The target is a DUF1508 domain-containing protein from Bacteroidota.

Target sequence: MNYPKFQLLRSSNSQYYFVLRSKGNGEVILKASETYTTKQNCNSAIDSVRINAPYDSRYTKKDSLSNYTFNLKAANGQILSNSESYTSSSARDNGIEAVKRDAPGAPVEDLT

Starting minibinder sequence: MTKEQRDLFLENGFLAASQYMTKSDKKEFIRLHAALVGGDYSDSEKARMFAKMTVIIAKALARA

Every structure and binding effect described here is computed, and none has been measured.

## Variant 1: F29Y

F29, on helix 2 of the binder, rests against target I51, and F29Y adds a hydroxyl to its ring. The result is a large predicted loss relative to the starting design, which remains the running best. The variant cannot be placed reliably on the target. A likely reason is that the nonpolar surroundings of I51 offer the hydroxyl neither room nor a partner.

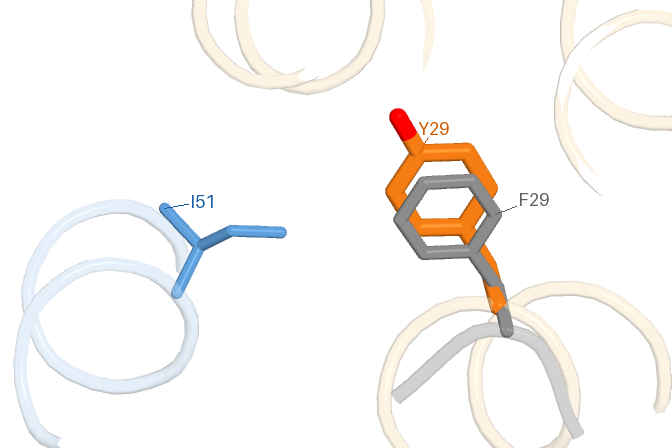
F29Y beside target I51, with the old side chain in gray, the new one in orange and the target in blue. The close-ups each come from a single predicted structure, whose polar contacts are dashed; the text counts only contacts that most of the models share.

## Variant 2: K26R

K26R exchanges the helix 2 lysine that forms a salt bridge with target D47 for arginine. This swap is expected to hurt badly. No dependable binding arrangement emerges. Since the charge is unchanged, the position may require the slim tip of lysine, with the broad guanidinium group fitting poorly.

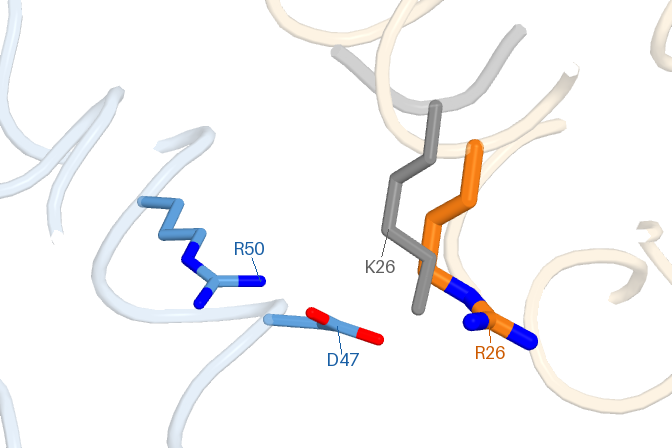
K26R with target D47 and R50.

## Variant 3: F14K

On helix 1, binder F14 lies against target D47 and I51. With F14K, the design comes out far behind in the prediction, and its placement is uncertain. Lysine could in principle pair with D47, but it probably cannot replace the broad nonpolar face that the ring presents to I51.

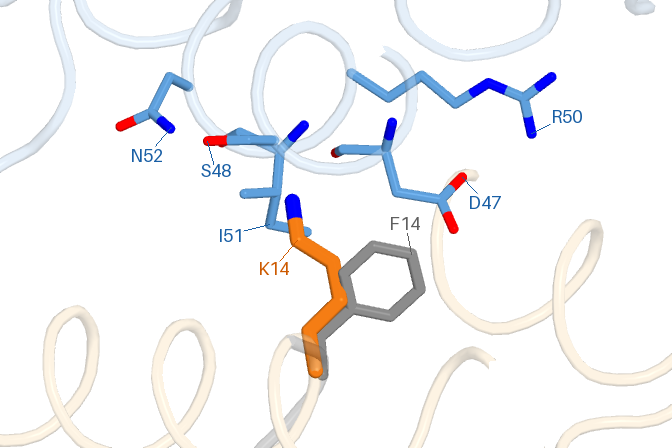
F14K laid onto the earlier design's pose, with target D47, S48, R50, I51 and N52.

## Variant 4: L15I

L15I replaces the helix 1 leucine touching target S48 with its isomer. The swap is predicted to diminish binding. I15 still meets S48, and binder K26 now also presses against target D47, so the contacts do not explain the loss. Isoleucine branches next to the backbone and may sit less comfortably in this helix.

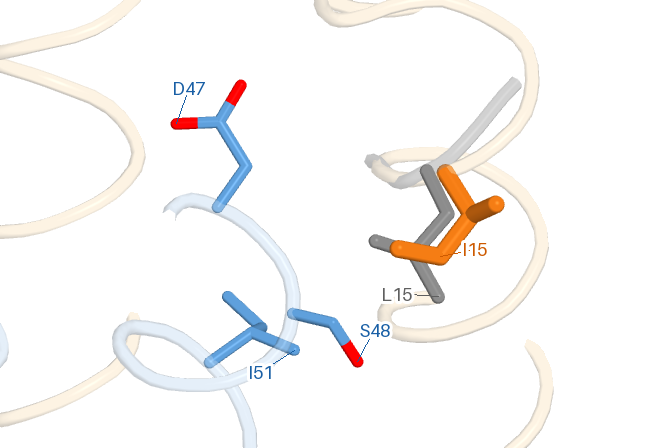
L15I with target D47, S48 and I51.

## Variant 5: L15D

L15D puts a short acidic side chain in place of the same leucine, next to target S48. A large predicted loss follows, with no well-defined complex. Aspartate gives up nonpolar surface, is a poor helix former and may be repelled by target D47. Taken with L15I, this suggests that the position favors leucine's shape and helical tendency.

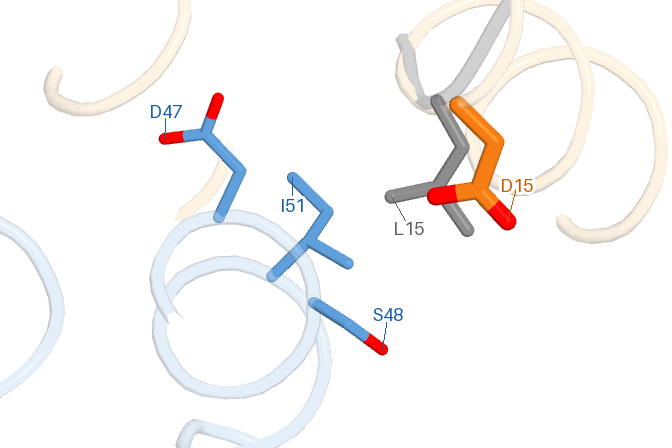
L15D superimposed on the earlier design's pose, with target D47, S48 and I51.

## Variant 6: I30E

Binder I30, on helix 2, contacts P104 in a target loop. I30E makes this position acidic and is predicted to diminish binding sharply. The variant has no trustworthy placement. A proline ring offers no hydrogen bond to a carboxylate, so the cost of shielding the charge from water may go unrepaid.

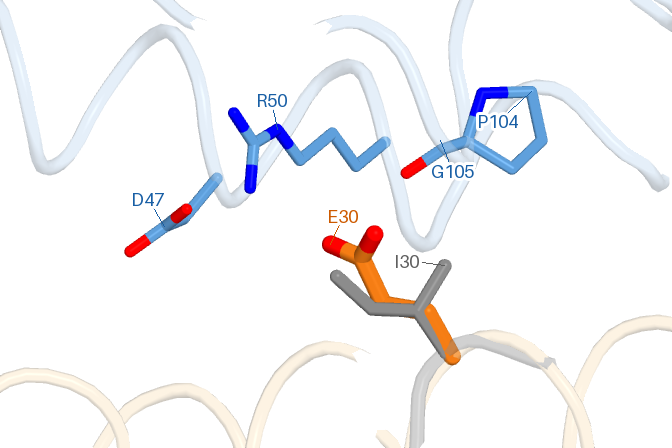
I30E laid onto the earlier design's pose, with target D47, R50, P104 and G105.

## Variant 7: F14R

F14R substitutes arginine for the binder ring that covers target D47 and I51. The variant falls far behind the running best in the prediction, and how it would dock is unresolved. Arginine is flat at its tip yet fares like lysine, which suggests that nonpolar coverage matters more here than a charge opposite D47.

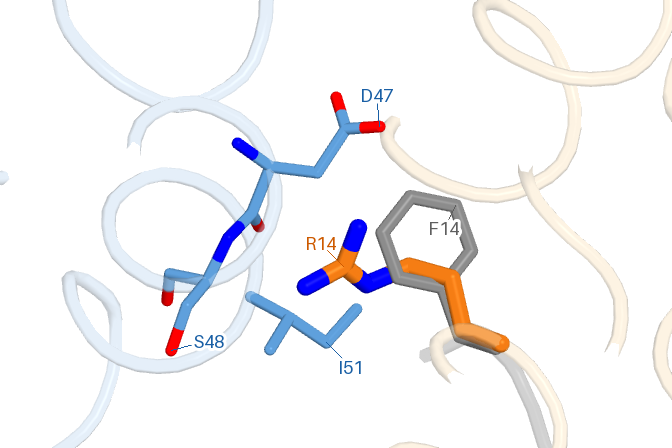
F14R superimposed on the earlier design's pose, with target D47, S48 and I51.

## Variant 8: D7Q

D7, early in binder helix 1, touches Y55 in a target loop. D7Q lengthens the side chain and removes its charge, and it is expected to hurt. Q7 still touches Y55, leaving no obvious cause among the contacts. The negative charge may be useful near the basic target residue R58.

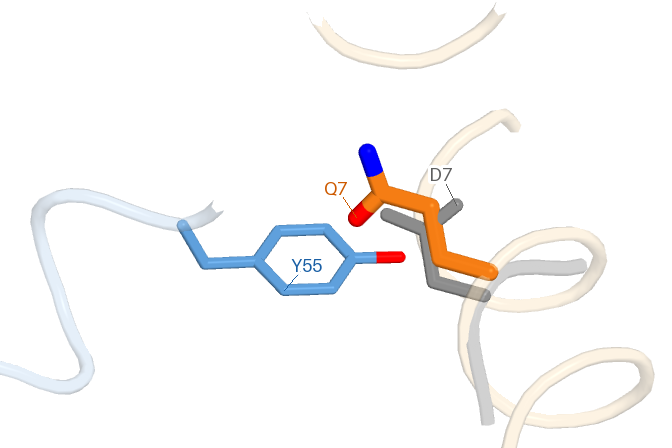
D7Q beside target Y55.

## Variant 9: H33N

H33, on binder helix 2, lies against target I51 and Y55 and hydrogen bonds to Y55. H33N replaces its ring with a small amide. The variant comes out ahead in the prediction and becomes the running best.

N33 no longer rests on Y55, but keeps that hydrogen bond and the I51 contact, and adds a hydrogen bond to the I51 backbone. Binder D7 gains a hydrogen bond to Y55, while binder E11 leaves Y55 to touch I51 and hydrogen bond with target N52. The gain may reflect this wider rearrangement as much as the amide itself.

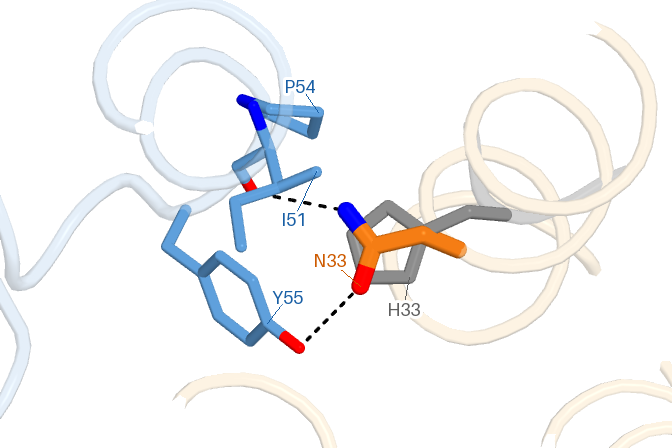
H33N with target I51, P54 and Y55.

## Variant 10: K26Y

In the running best, binder K26 leans on target D47 and forms a salt bridge with it, while sitting near the like charge of target R50. K26Y introduces a neutral aromatic side chain. The predicted loss is large, and the swap is dropped.

Y26 touches and hydrogen bonds with both D47 and R50. Binder D7 gains a salt bridge to target R58, binder L8 reaches target A75, and binder E11 hydrogen bonds with target S48. However, the salt bridge to D47 is gone, as is that from E11 to R58. Binder Q19 and N33 also lose their hydrogen bonds to target Q40 and Y55, respectively. The new contacts apparently cannot make up for lysine's charge pairing and the arrangement it supports.

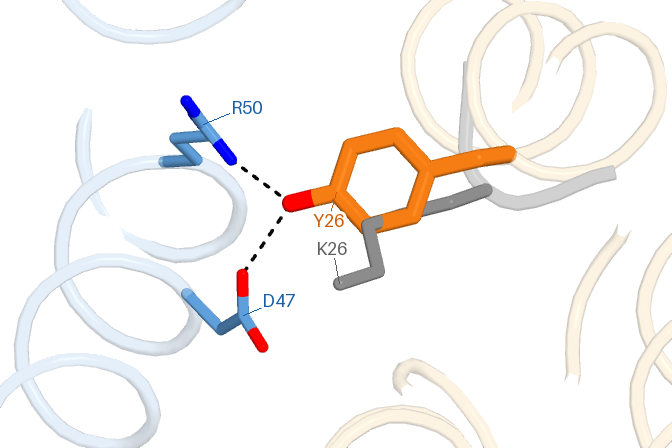
K26Y with target D47 and R50.

## Variant 11: I30V

Binder I30 now contacts target R50 as well as P104, and I30V shortens it by one carbon. The swap is predicted to boost binding, so the running best carries both H33N and I30V. V30 keeps both partners, binder S18 settles against target D47, and binder N33 loses its hydrogen bond to target Y55. A smaller side chain that stays nonpolar may let the binder seat more closely.

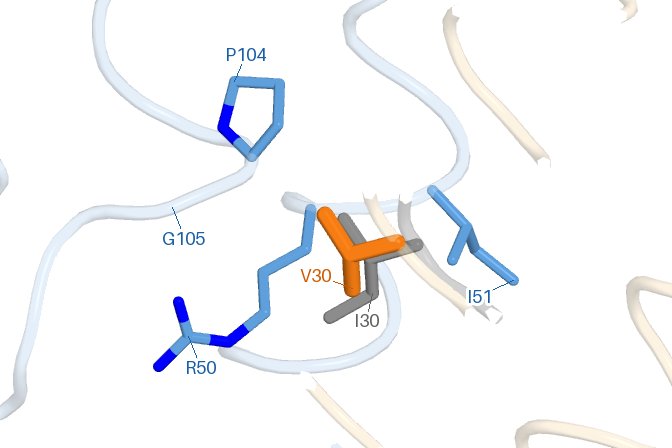
I30V with target R50, I51, P104 and G105.

## Variant 12: N33H

Binder N33 touches target I51 and hydrogen bonds to its backbone. N33H restores the original histidine, this time alongside V30. It yields a predicted gain and becomes the running best, leaving I30V as the only difference from the start.

H33 again rests on I51 and Y55 and hydrogen bonds to Y55, and binder A34 reaches target P104. The bond to the I51 backbone disappears, along with hydrogen bonds from binder D7 to Y55 and from binder E11 to target N52 and the A75 backbone. Asparagine is favored alongside I30 and histidine alongside V30, so these positions, about a helical turn apart, may be coupled. Variability in the predictions could also contribute.

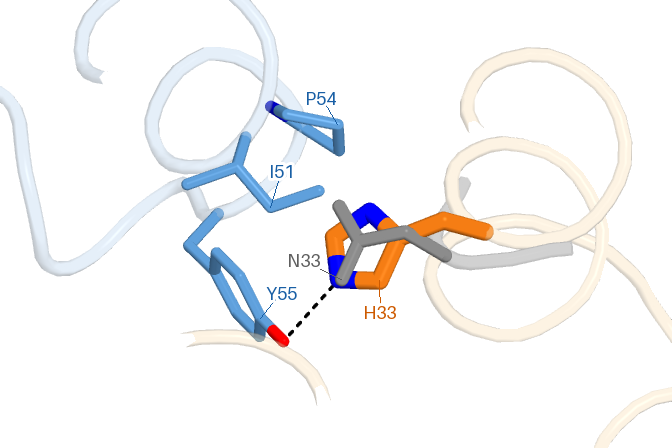
N33H with target I51, P54 and Y55.

## Variant 13: V37L

Binder V37, on helix 2, sits against the target loop residues P54 and Y55. V37L adds a carbon and moves the branch outward. It is expected to hurt severely, and valine stays. The complex is too uncertain to show new contacts, but the longer side chain may crowd the loop.

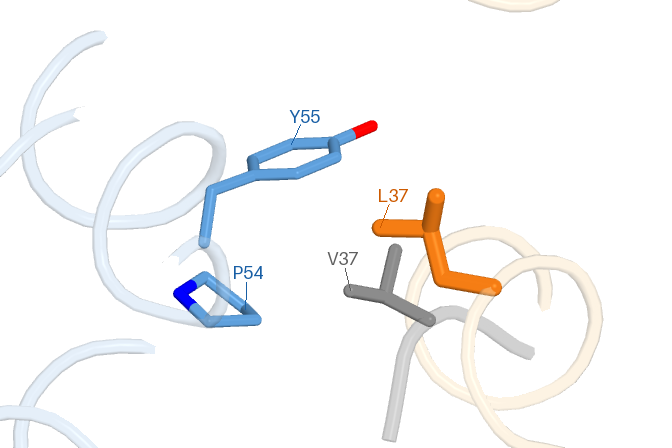
V37L with target P54 and Y55.

## Variant 14: E11D

E11, on binder helix 1, touches target I51 and Y55, hydrogen bonds to Y55 and forms a salt bridge with R58. E11D keeps the charge on a shorter side chain. The prediction puts it far behind the running best, without a settled binding mode. Aspartate probably lacks the reach to engage Y55 and R58 together.

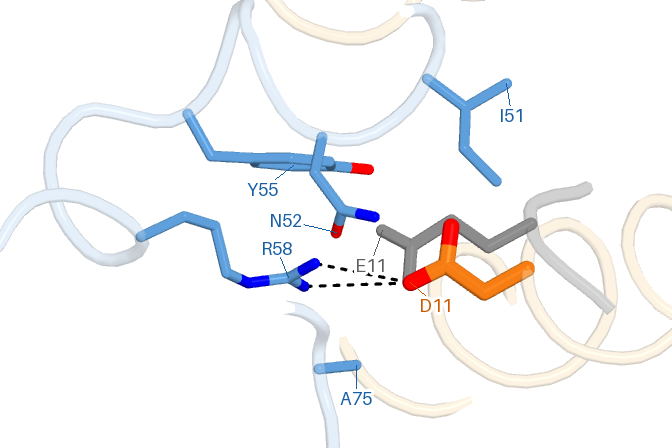
E11D with target I51, N52, Y55, R58 and A75.

## Variant 15: Q19I

Q19I replaces the helix 1 glutamine that hydrogen bonds to target Q40 with a branched hydrocarbon. Predicted binding diminishes greatly. I19 only grazes Q40 and has no side-chain group able to hydrogen bond. The polar link may therefore help anchor this end of the helix.

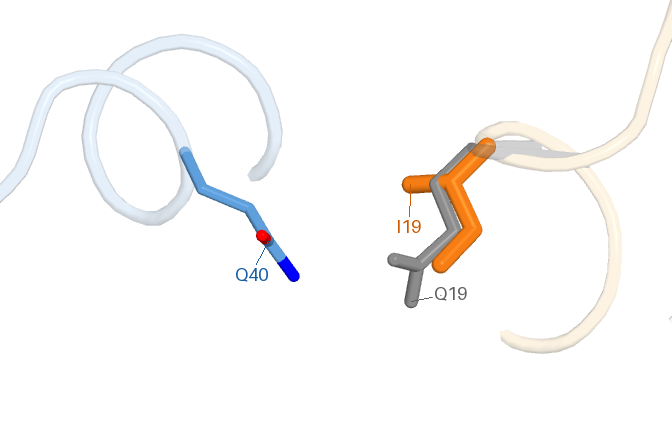
Q19I beside target Q40.

## Variant 16: H33Q

H33Q puts glutamine in place of the binder histidine that contacts target I51 and Y55 and hydrogen bonds to the latter. The outcome is a large predicted loss, and the binder's position on the target becomes unclear. Glutamine is longer than asparagine and more flexible than histidine, so it may reproduce the fit of neither.

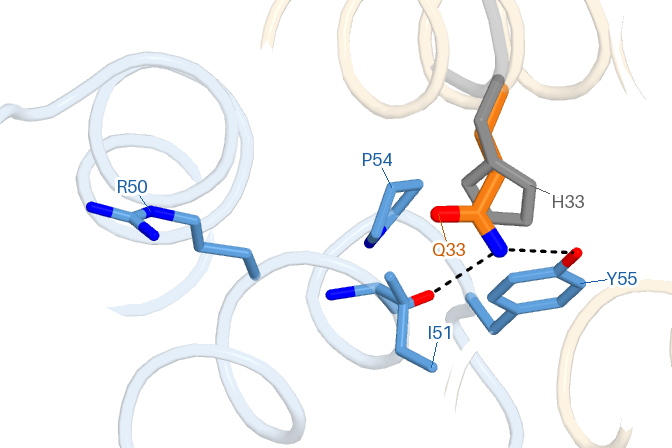
H33Q with target R50, I51, P54 and Y55.

## Variant 17: R63K

R63, on binder helix 3, has no consistent contact with the target. R63K leaves predicted binding essentially unchanged, and the running best is retained. K63 likewise finds no lasting partner, as is reasonable for a charge-preserving swap outside the interface.

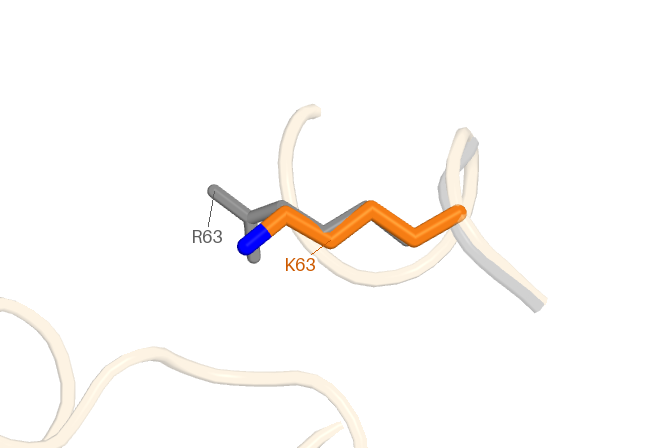
R63K, with no target residue close enough to be drawn.

## The final design

The best design overall is variant 12: MTKEQRDLFLENGFLAASQYMTKSDKKEFVRLHAALVGGDYSDSEKARMFAKMTVIIAKALARA

It comes out far ahead of the starting design in the prediction, with a confidently modelled interface. Because the swaps at position 33 cancel, the net gain belongs to I30V.

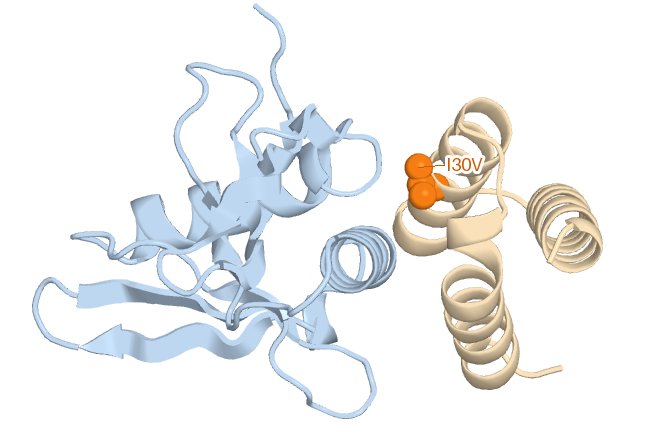
The whole final complex, with the target in pale blue, the binder in pale orange and the side chain that differs from the start, V30, as orange spheres.

## What the target favors

The predictions favor a closely fitted nonpolar surface on binder helices 1 and 2. Phenylalanines at 14 and 29 cover target I51, and leucine at 15 meets target S48. Compact valines suit position 30, against target R50 and P104, and position 37, against target P54 and Y55. With V30 present, histidine is the preferred residue among those tried at 33, where it combines ring contacts with a hydrogen bond to Y55.

Around this surface, the predictions favor polar side chains of particular length and charge. Binder E11 reaches target Y55 and R58, binder K26 and S18 engage target D47, and binder Q19 hydrogen bonds to target Q40, although S18 is never varied. At binder position 7, aspartate is preferred to glutamine.

The swaps predicted to be most damaging put charge at 14, 15 or 30, add a hydroxyl at 29, or remove the charge pairing at 26 or the hydrogen bond at 19. Chemical similarity is little protection, since K26R, E11D, V37L and H33Q all bring large predicted losses and L15I a more moderate one. The predictions favor matching the size and shape of each side chain to this target as closely as its chemistry.